The target is a WXG100 family type VII secretion target from Actinocatenispora.

Target sequence: MLAGSTVDLSGVLGTLRDRYAEVLFAHRRAATGDPVALRAAGRTHHTQADRIDGAATDLADRTLSDDWTGPAATAYRQWAGTLGRDLAGCSTVLRRQSDVLSGAADALESAASDIDRLRGEFDRQFASLVASAGSVPVDQVGAVLTSARSLGDAYLTAAGTVSTALGRALGALAA

Starting minibinder sequence: MIWILRSKKNPGKFFVLPFDTDDPEEVLSLLRSMVSALREQGKKSPLLEFLEEIVEDEDIEVFVKDFN

The predicted pose of the binder on its target:
Amino acid sequence: MLAGSTVDLSGVLGTLRDRYAEVLFAHRRAATGDPVALRAAGRTHHTQADRIDGAATDLADRTLSDDWTGPAATAYRQWAGTLGRDLAGCSTVLRRQSDVLSGAADALESAASDIDRLRGEFDRQFASLVASAGSVPVDQVGAVLTSARSLGDAYLTAAGTVSTALGRALGALAA
Amino acid sequence: MIWILRSKKNPGKFFVLPFDTDDPEEVLSLLRSMVSALREQGKKSPLLEFLEEIVEDEDIEVFVKDFN
């Protein structure tokens, strides 16, 4: 009876695994970035904000003398007040930029971690499918191939969702 | 530490800023960051007008005085 015939699908499934793995790797590459450099730039902005805040404090302390009065003293205090507000504005912007750089680093690391997890799960589950593919009954070949494509497509969809979320997070930080 | 910033174009104008650093390259980096930050705020400011004059034209004299 021809119904007892079997097929070795391990070669075909190995080719499918490799094609799906290539696409998953493309998602991983897109999540690489340089979180270390982003965090270093963030620390630089934070340090700069601290120095500006220190300068603003020193300026305020130097304007505390009540012994100096008159139109010149009033003009100086108005100028110092304006300068102090400008320094505070700089500090605020630099701290916000530091937070943006930190957030971008976090988003890249989170996406990279999620995609590496998906790649590992895919490898393990596909390996189980390949392990049982050495002698497949002829009437089950279509079901095995459909299962393999469904597995791969599910992981491509999951990785695509991670990549889309990363793009949205980075775009929101840039706004 | 006291930093004296003076424009070569307008040497009668200068700013005195007490930054806690002794590295002139760090001060220049800080001044460039301040220009960018003040521009982002969109406010006209005497500090921004002065900094734009000295930082973007590379027309700056920097003197350091240690009074402490």

All structures and binding outcomes here are computed predictions, with no affinity measurements behind them.

With p.Glu26Tyr + p.Pro46Glu, predicted binding holds steady. Glu26, in the binder's first helix, forms a salt bridge with target Arg51, whereas tyrosine rests against that arginine, which may compensate for the lost charge pair. Binder Pro46, in the second helix, only grazes target Thr82, and glutamate there finds no lasting partner. The starting design remains the parent sequence, the best so far and the basis for the next variant.

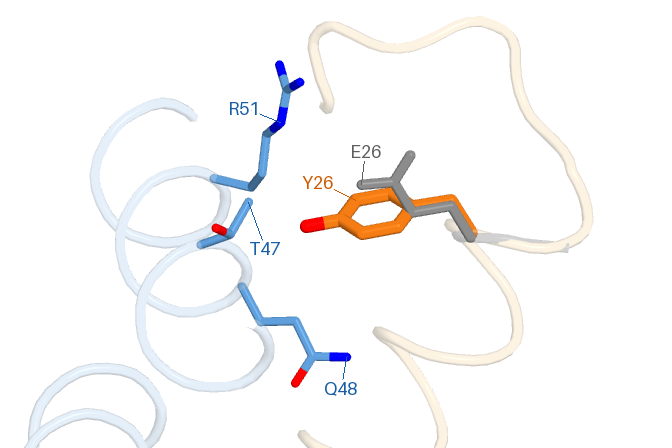
The p.Glu26Tyr site beside target Thr47, Gln48 and Arg51, with the old side chain gray, the new one orange and target residues blue. Each close-up shows one of several predicted models, with close polar atoms joined by dashes; a bond that most other predictions lack is treated as absent in the text.

Introducing p.Glu26Trp + p.Ser45Arg is expected to lower binding to the target. The binder gives up both the salt bridge to target Arg51 and the hydrogen bond from its loop residue Ser45 to target Asp86. Arginine might seem a natural partner for aspartate, but no reliable bound structure emerges to show such a pairing. Neither mutation is kept.

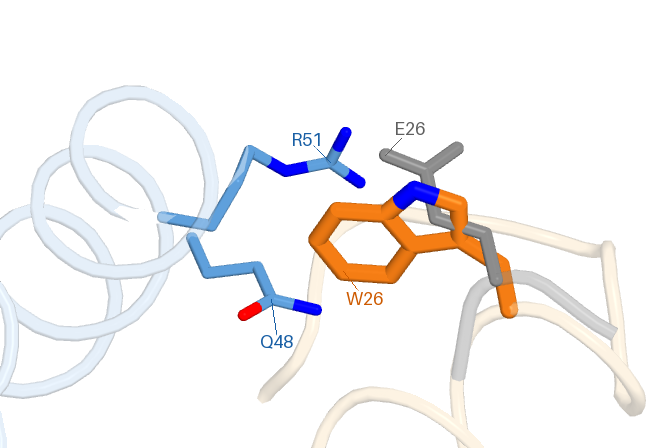
The p.Glu26Trp site near target Gln48 and Arg51.

With p.Phe19Met + p.Leu38Ala + p.Ser45Thr in place, the modelled binder appears to underperform the parent sequence. In the parent, loop residue Phe19 covers target Ala55, first-helix Leu38 meets target Asp86 and Cys90, and Ser45 hydrogen-bonds to that same aspartate. The variant's placement is uncertain. Lost nonpolar bulk is a plausible cause, though the three effects cannot be separated.

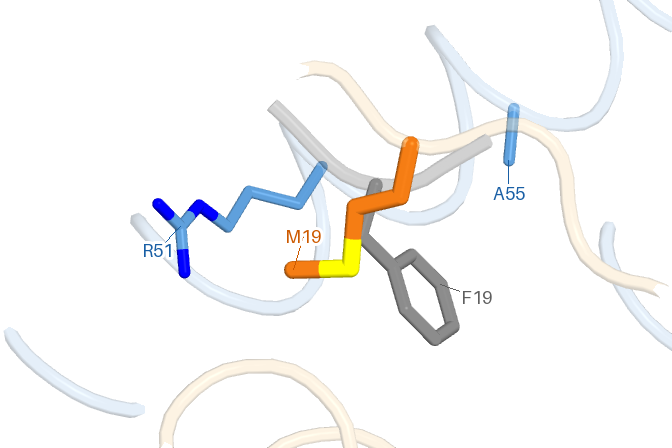
The p.Phe19Met site with target Arg51 and Ala55.

With p.Phe15Gln + p.Gln41Met + p.Phe63Asp, the binder is predicted to hold the target more firmly. Met41, in the binder's first helix, lies over target Gly89 and Val93 as glutamine did, and its nonpolar side chain may suit that patch better. On the second strand, Phe15 sat against target Leu83, while Gln15 only brushes Leu83 and Trp79. Position 63, on the third strand, makes no sustained contact in either form. No one mutation can claim the gain, and all three enter the parent sequence.

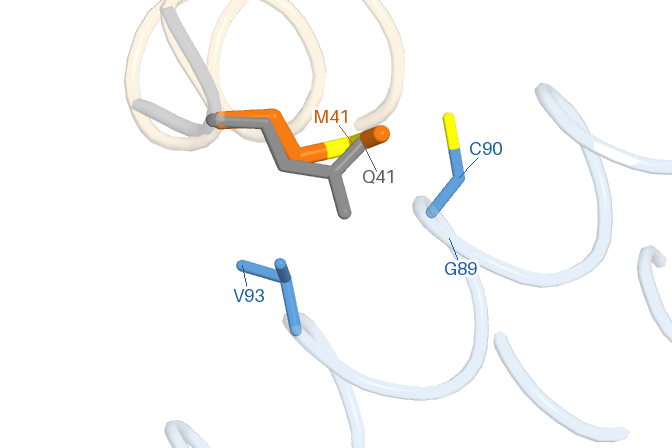
The p.Gln41Met site with target Gly89, Cys90 and Val93.

Here p.Phe19Tyr sharply lowers predicted binding. The only addition is a hydroxyl on the binder ring that covers target Ala55, yet the complex can no longer be modelled with confidence. The site may lack room for this group, or a hydrogen-bond partner to repay its removal from water. Phenylalanine stays.

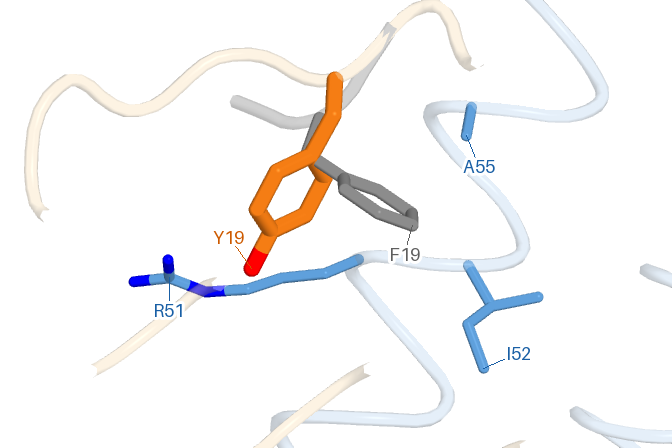
The p.Phe19Tyr site among target Arg51, Ile52 and Ala55.

With p.Val16Pro + p.Leu17Arg + p.Glu26Asp, computed binding weakens greatly. On the binder's second strand, Val16 skims target Leu83 and Leu17 sits against it, while Glu26 pairs with target Arg51. The variant has no dependable bound arrangement. Proline may disrupt the strand's backbone hydrogen bonding, arginine brings charge to a nonpolar contact, and aspartate shortens the acid's reach. All are discarded.

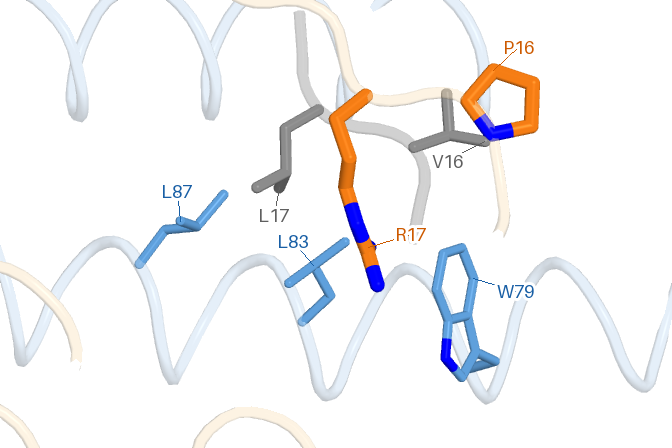
The p.Leu17Arg and p.Val16Pro sites with target Trp79, Leu83 and Leu87.

Introducing p.Glu26Arg + p.Leu38Val is expected to lower binding severely. The first mutation replaces the binder's salt bridge to target Arg51 with a likely repulsion between positive charges. The second shortens the side chain that reaches target Cys90. Either could explain why no convincing complex forms, and the parent sequence stands.

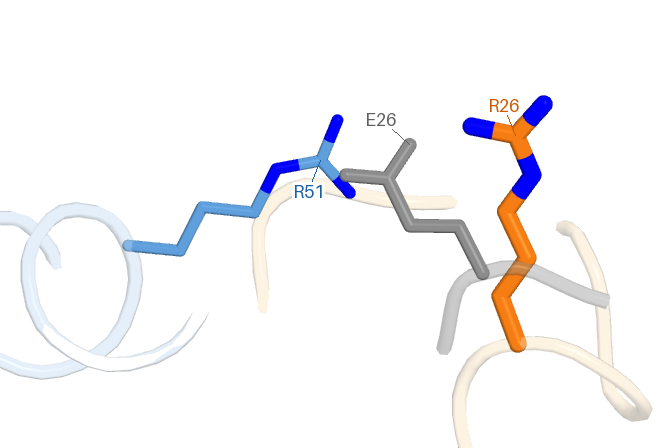
The p.Glu26Arg site beside target Arg51.

With p.Leu17Phe + p.Glu40Asp + p.Lys43Met in place, the modelled binder appears to fall far short of the parent sequence. Glu40, in the binder's first helix, normally forms a salt bridge with target Arg96 and a hydrogen bond with target Gln97, and aspartate may be too short for these. Methionine cannot reproduce the salt bridge from binder loop residue Lys43 to target Asp86, and phenylalanine adds bulk beside target Leu83. With the variant's position unresolved, these explanations remain inferences.

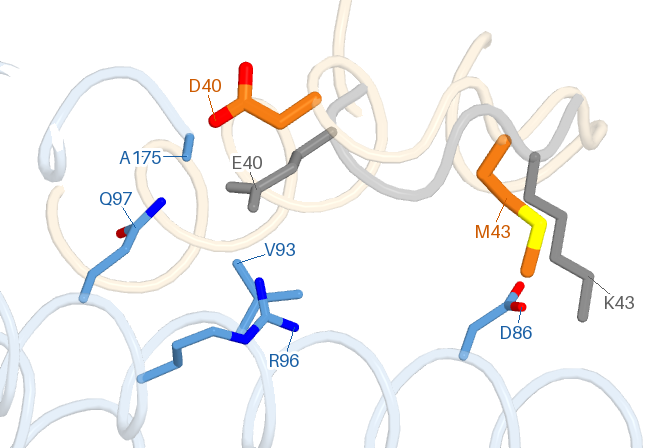
The p.Glu40Asp and p.Lys43Met sites, laid onto the parent's pose, near target Asp86, Val93, Arg96 and Gln97.

With p.Ser29Tyr + p.Ala37Val, the binder is predicted to hold the target much less firmly. Both mutations enlarge small residues in its first helix, where Ser29 hydrogen-bonds to target Gln48 and Ala37 nestles against target Cys90 and Val93. No trustworthy complex results, perhaps because larger side chains prevent the helix from approaching closely. The small residues are retained.

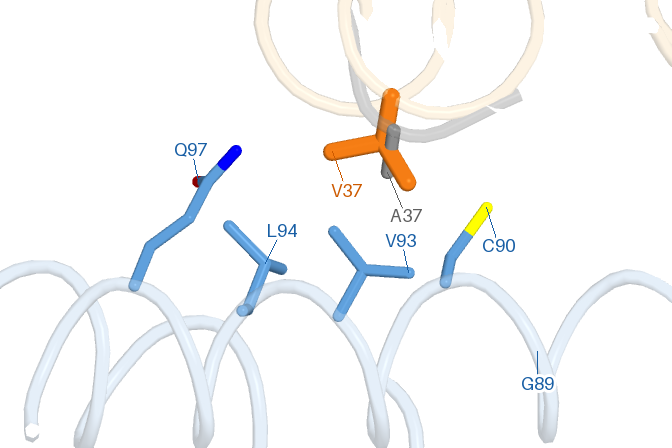
The p.Ala37Val site with target Gly89, Cys90, Val93, Leu94 and Gln97.

Here p.Leu30Arg + p.Leu38Ile + p.Glu40Lys greatly lowers computed binding. Leu30, in the binder's first helix, lies against target Gln48 and Ile52, a poor setting for a buried charge. Lys40 would face the like charge of target Arg96, and isoleucine changes the shape presented to target Cys90. The variant cannot be placed reliably, so the cause stays open, and it is dropped.

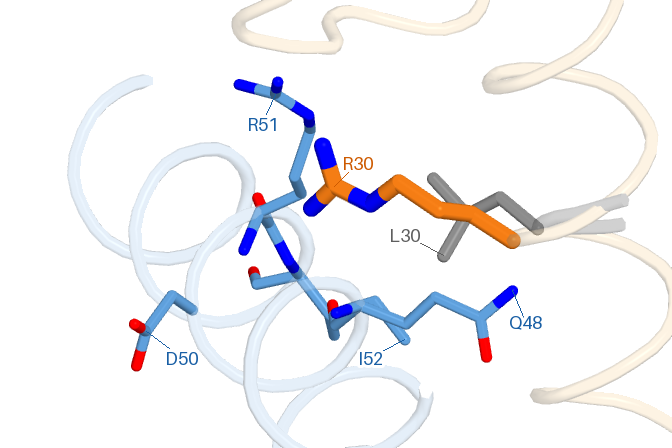
The p.Leu30Arg site, laid onto the parent's pose, with target Gln48, Asp50, Arg51 and Ile52.

With p.Leu38Phe + p.Met41Gln + p.Leu47Phe, predicted binding weakens. Binder Phe38 keeps leucine's contact with target Cys90 and also reaches Asp86. In the binder's second helix, Phe47 still meets target Leu83 but trades Asp86 for Leu87. Returning binder position 41 to glutamine preserves contact with target Val93 and loses Gly89. That loss fits a preference for methionine, although the new rings could also be responsible. The parent sequence is unchanged.

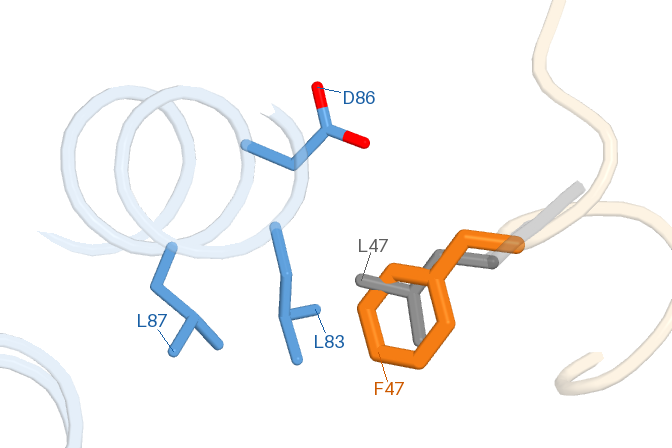
The p.Leu47Phe site with target Leu83, Asp86 and Leu87.

Introducing p.Thr21Ile + p.Val64Phe is expected to leave binding about the same. Isoleucine turns the binder loop's glancing contact with target Arg51 into a fuller one, and binder Phe19 gains contact with target Arg51 and Ile52. However, binder Pro18 loses target Asp58, and binder Asp20 loses its backbone hydrogen bond to Arg51, so gains and losses may cancel. Third-strand position 64 has no steady target partner with either side chain. The pair is not adopted.

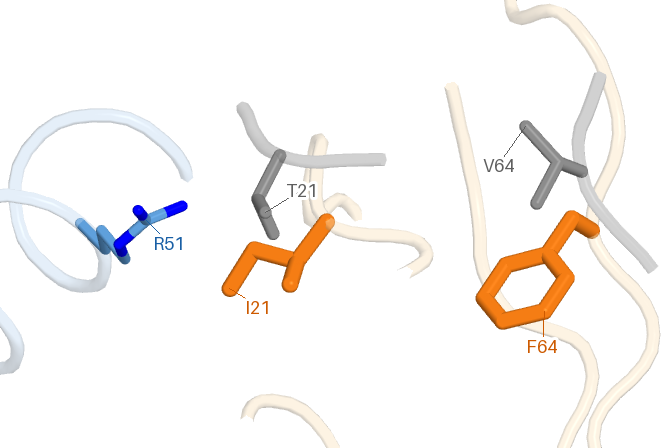
The p.Thr21Ile + p.Val64Phe variant, with target Arg51 drawn.

With p.Phe50Leu in place, the modelled binder appears to outbind the parent sequence. Neither residue at this position in the binder's second helix keeps contact with the target, so the interface offers no direct explanation. Leucine may help the binder's own helices settle into a suitable shape. The mutation joins the parent sequence.

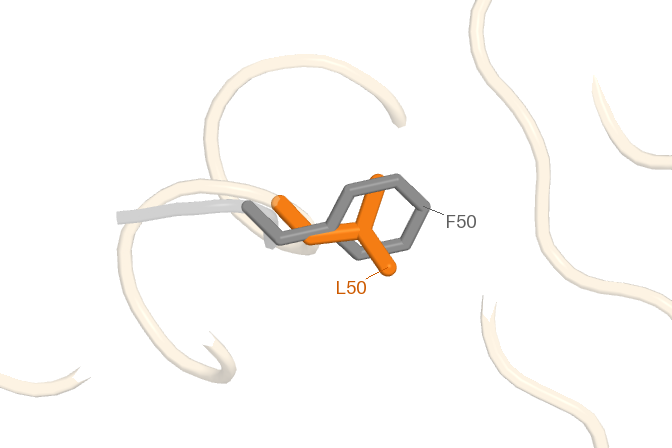
The p.Phe50Leu site, with no target residue close enough to draw.

With p.Gln15Tyr, the binder is predicted to hold the target far less firmly. Binder Gln15 lightly touches target Trp79 and Leu83, and tyrosine yields no well-defined complex. Ring size alone is a doubtful explanation, since the starting design accommodates phenylalanine here. The hydroxyl or the intervening mutations may matter, and glutamine stays.

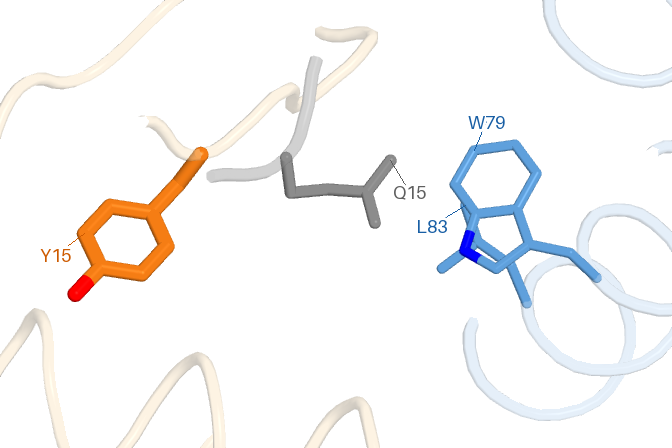
The p.Gln15Tyr site with target Trp79 and Leu83.

Here p.Thr21Ile, on its own, lowers computed binding. In the current parent, binder Thr21 already rests against target Arg51, and isoleucine does likewise. Binder Phe19 gains target Arg51 and Ile52, and binder Ser29 gains a backbone hydrogen bond to target Gln48. These additions do not account for the decline, a reminder that extra contacts need not make a better design. The variant is set aside.

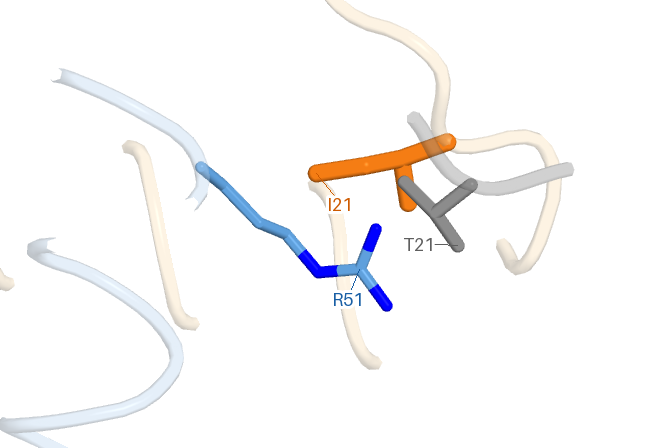
The p.Thr21Ile site beside target Arg51.

With p.Glu26Asp + p.Leu38Ala, predicted binding weakens drastically. Binder Asp26 preserves the salt bridge to target Arg51, but Ala38 loses leucine's contacts with target Asp86 and Cys90. The interface also shifts. Binder Asp20 and Thr21 lose their contacts with Arg51, and binder Leu30 exchanges target Ile52 for that arginine. New contacts from binder Ile2 to target Arg62, and a backbone hydrogen bond between binder Ser29 and target Gln48, do not compensate. The gap at position 38 is a likely contributor, though the shorter acid may share the blame. Neither mutation is kept.

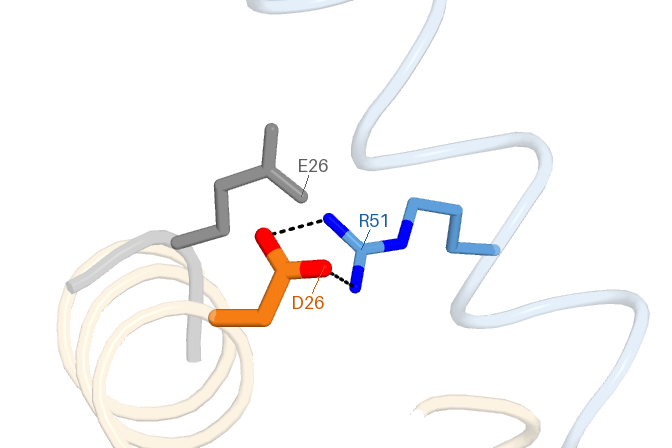
The p.Glu26Asp site beside target Arg51.

Introducing p.Val16Glu + p.Thr21Ile is expected to raise binding to the target. Binder Ile21 lies against target Arg51 as threonine did, and neither valine nor glutamate at binder position 16 makes sustained target contact. Neighboring Gln15, however, now settles against target Trp79 and Leu83. Because p.Thr21Ile alone is unfavorable in this same parent, the comparison points to Glu16, perhaps acting indirectly through the strand or in concert with Ile21. Both are carried forward.

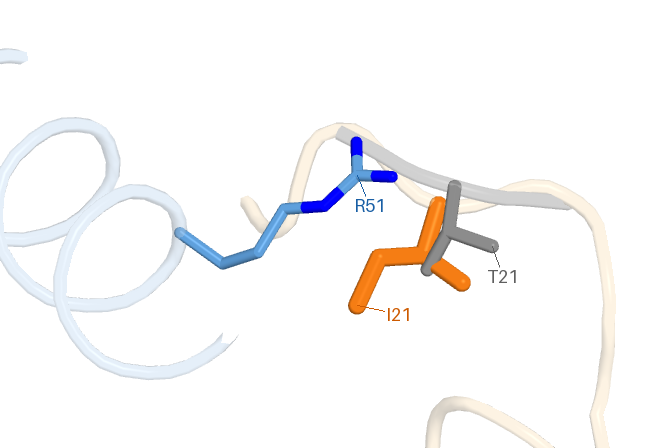
The p.Thr21Ile site of the double mutant, with target Arg51.

With p.Val64Phe in place, the modelled binder appears to underperform the parent sequence. This third-strand position has no lasting target contact before or after, so contacts leave the result unexplained. Any cost probably arises within the binder's fold, and valine is retained.

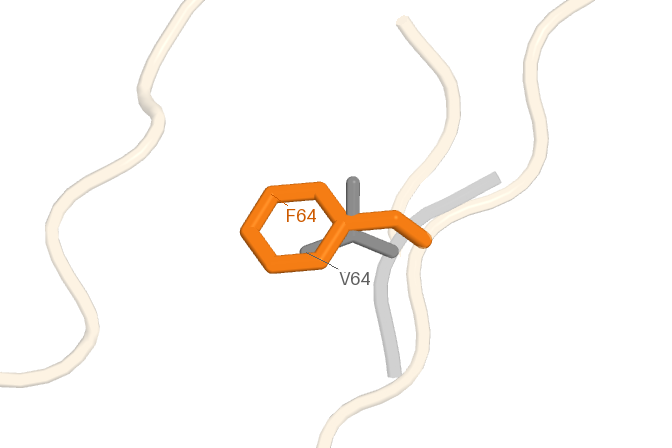
The p.Val64Phe site, with no target residue near enough to draw.

The best design overall carries p.Phe15Gln + p.Val16Glu + p.Thr21Ile + p.Gln41Met + p.Phe50Leu + p.Phe63Asp. It is predicted to bind far better than the starting design, with a confidently modelled interface.

Final sequence: MIWILRSKKNPGKFQELPFDIDDPEEVLSLLRSMVSALREMGKKSPLLELLEEIVEDEDIEVDVKDFN

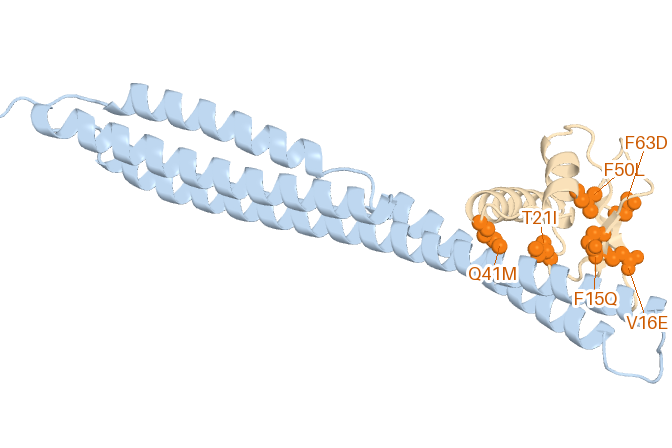
The final complex, with the target pale blue, the binder pale orange and side chains that differ from the start shown as orange spheres.

The predictions favor a binder that covers this target's helices with well-fitted nonpolar side chains. Binder Leu30, Met34, Ala37, Leu38 and Met41 span target Ile52, Gly89, Cys90 and Val93, with position 37 small and position 38 best left as leucine. Binder Leu17 and Leu47 meet target Leu83, Gln15 lies against target Trp79 and Leu83, and Pro18 and Phe19 cover target Ala55.

Around this core, the models favor complementary polar groups: binder Glu26 and the Asp20 backbone for target Arg51, Ser29 and Ser33 for target Gln48, Glu40 for target Arg96 and Gln97, and Lys43 and Ser45 for target Asp86. Position 26 has some latitude, since a tyrosine-bearing variant matches its parent. Away from direct contact, Leu50 is favored, as is Glu16 alongside Ile21.

The clearest changes to avoid, each tested alone, are tyrosine at binder positions 15 and 19, phenylalanine at 64, and Ile21 without Glu16. Combined mutations also argue, less decisively, against positive charges facing the target's arginines, charges in the nonpolar contacts, proline in the second strand and extra bulk at binder positions 29 and 37.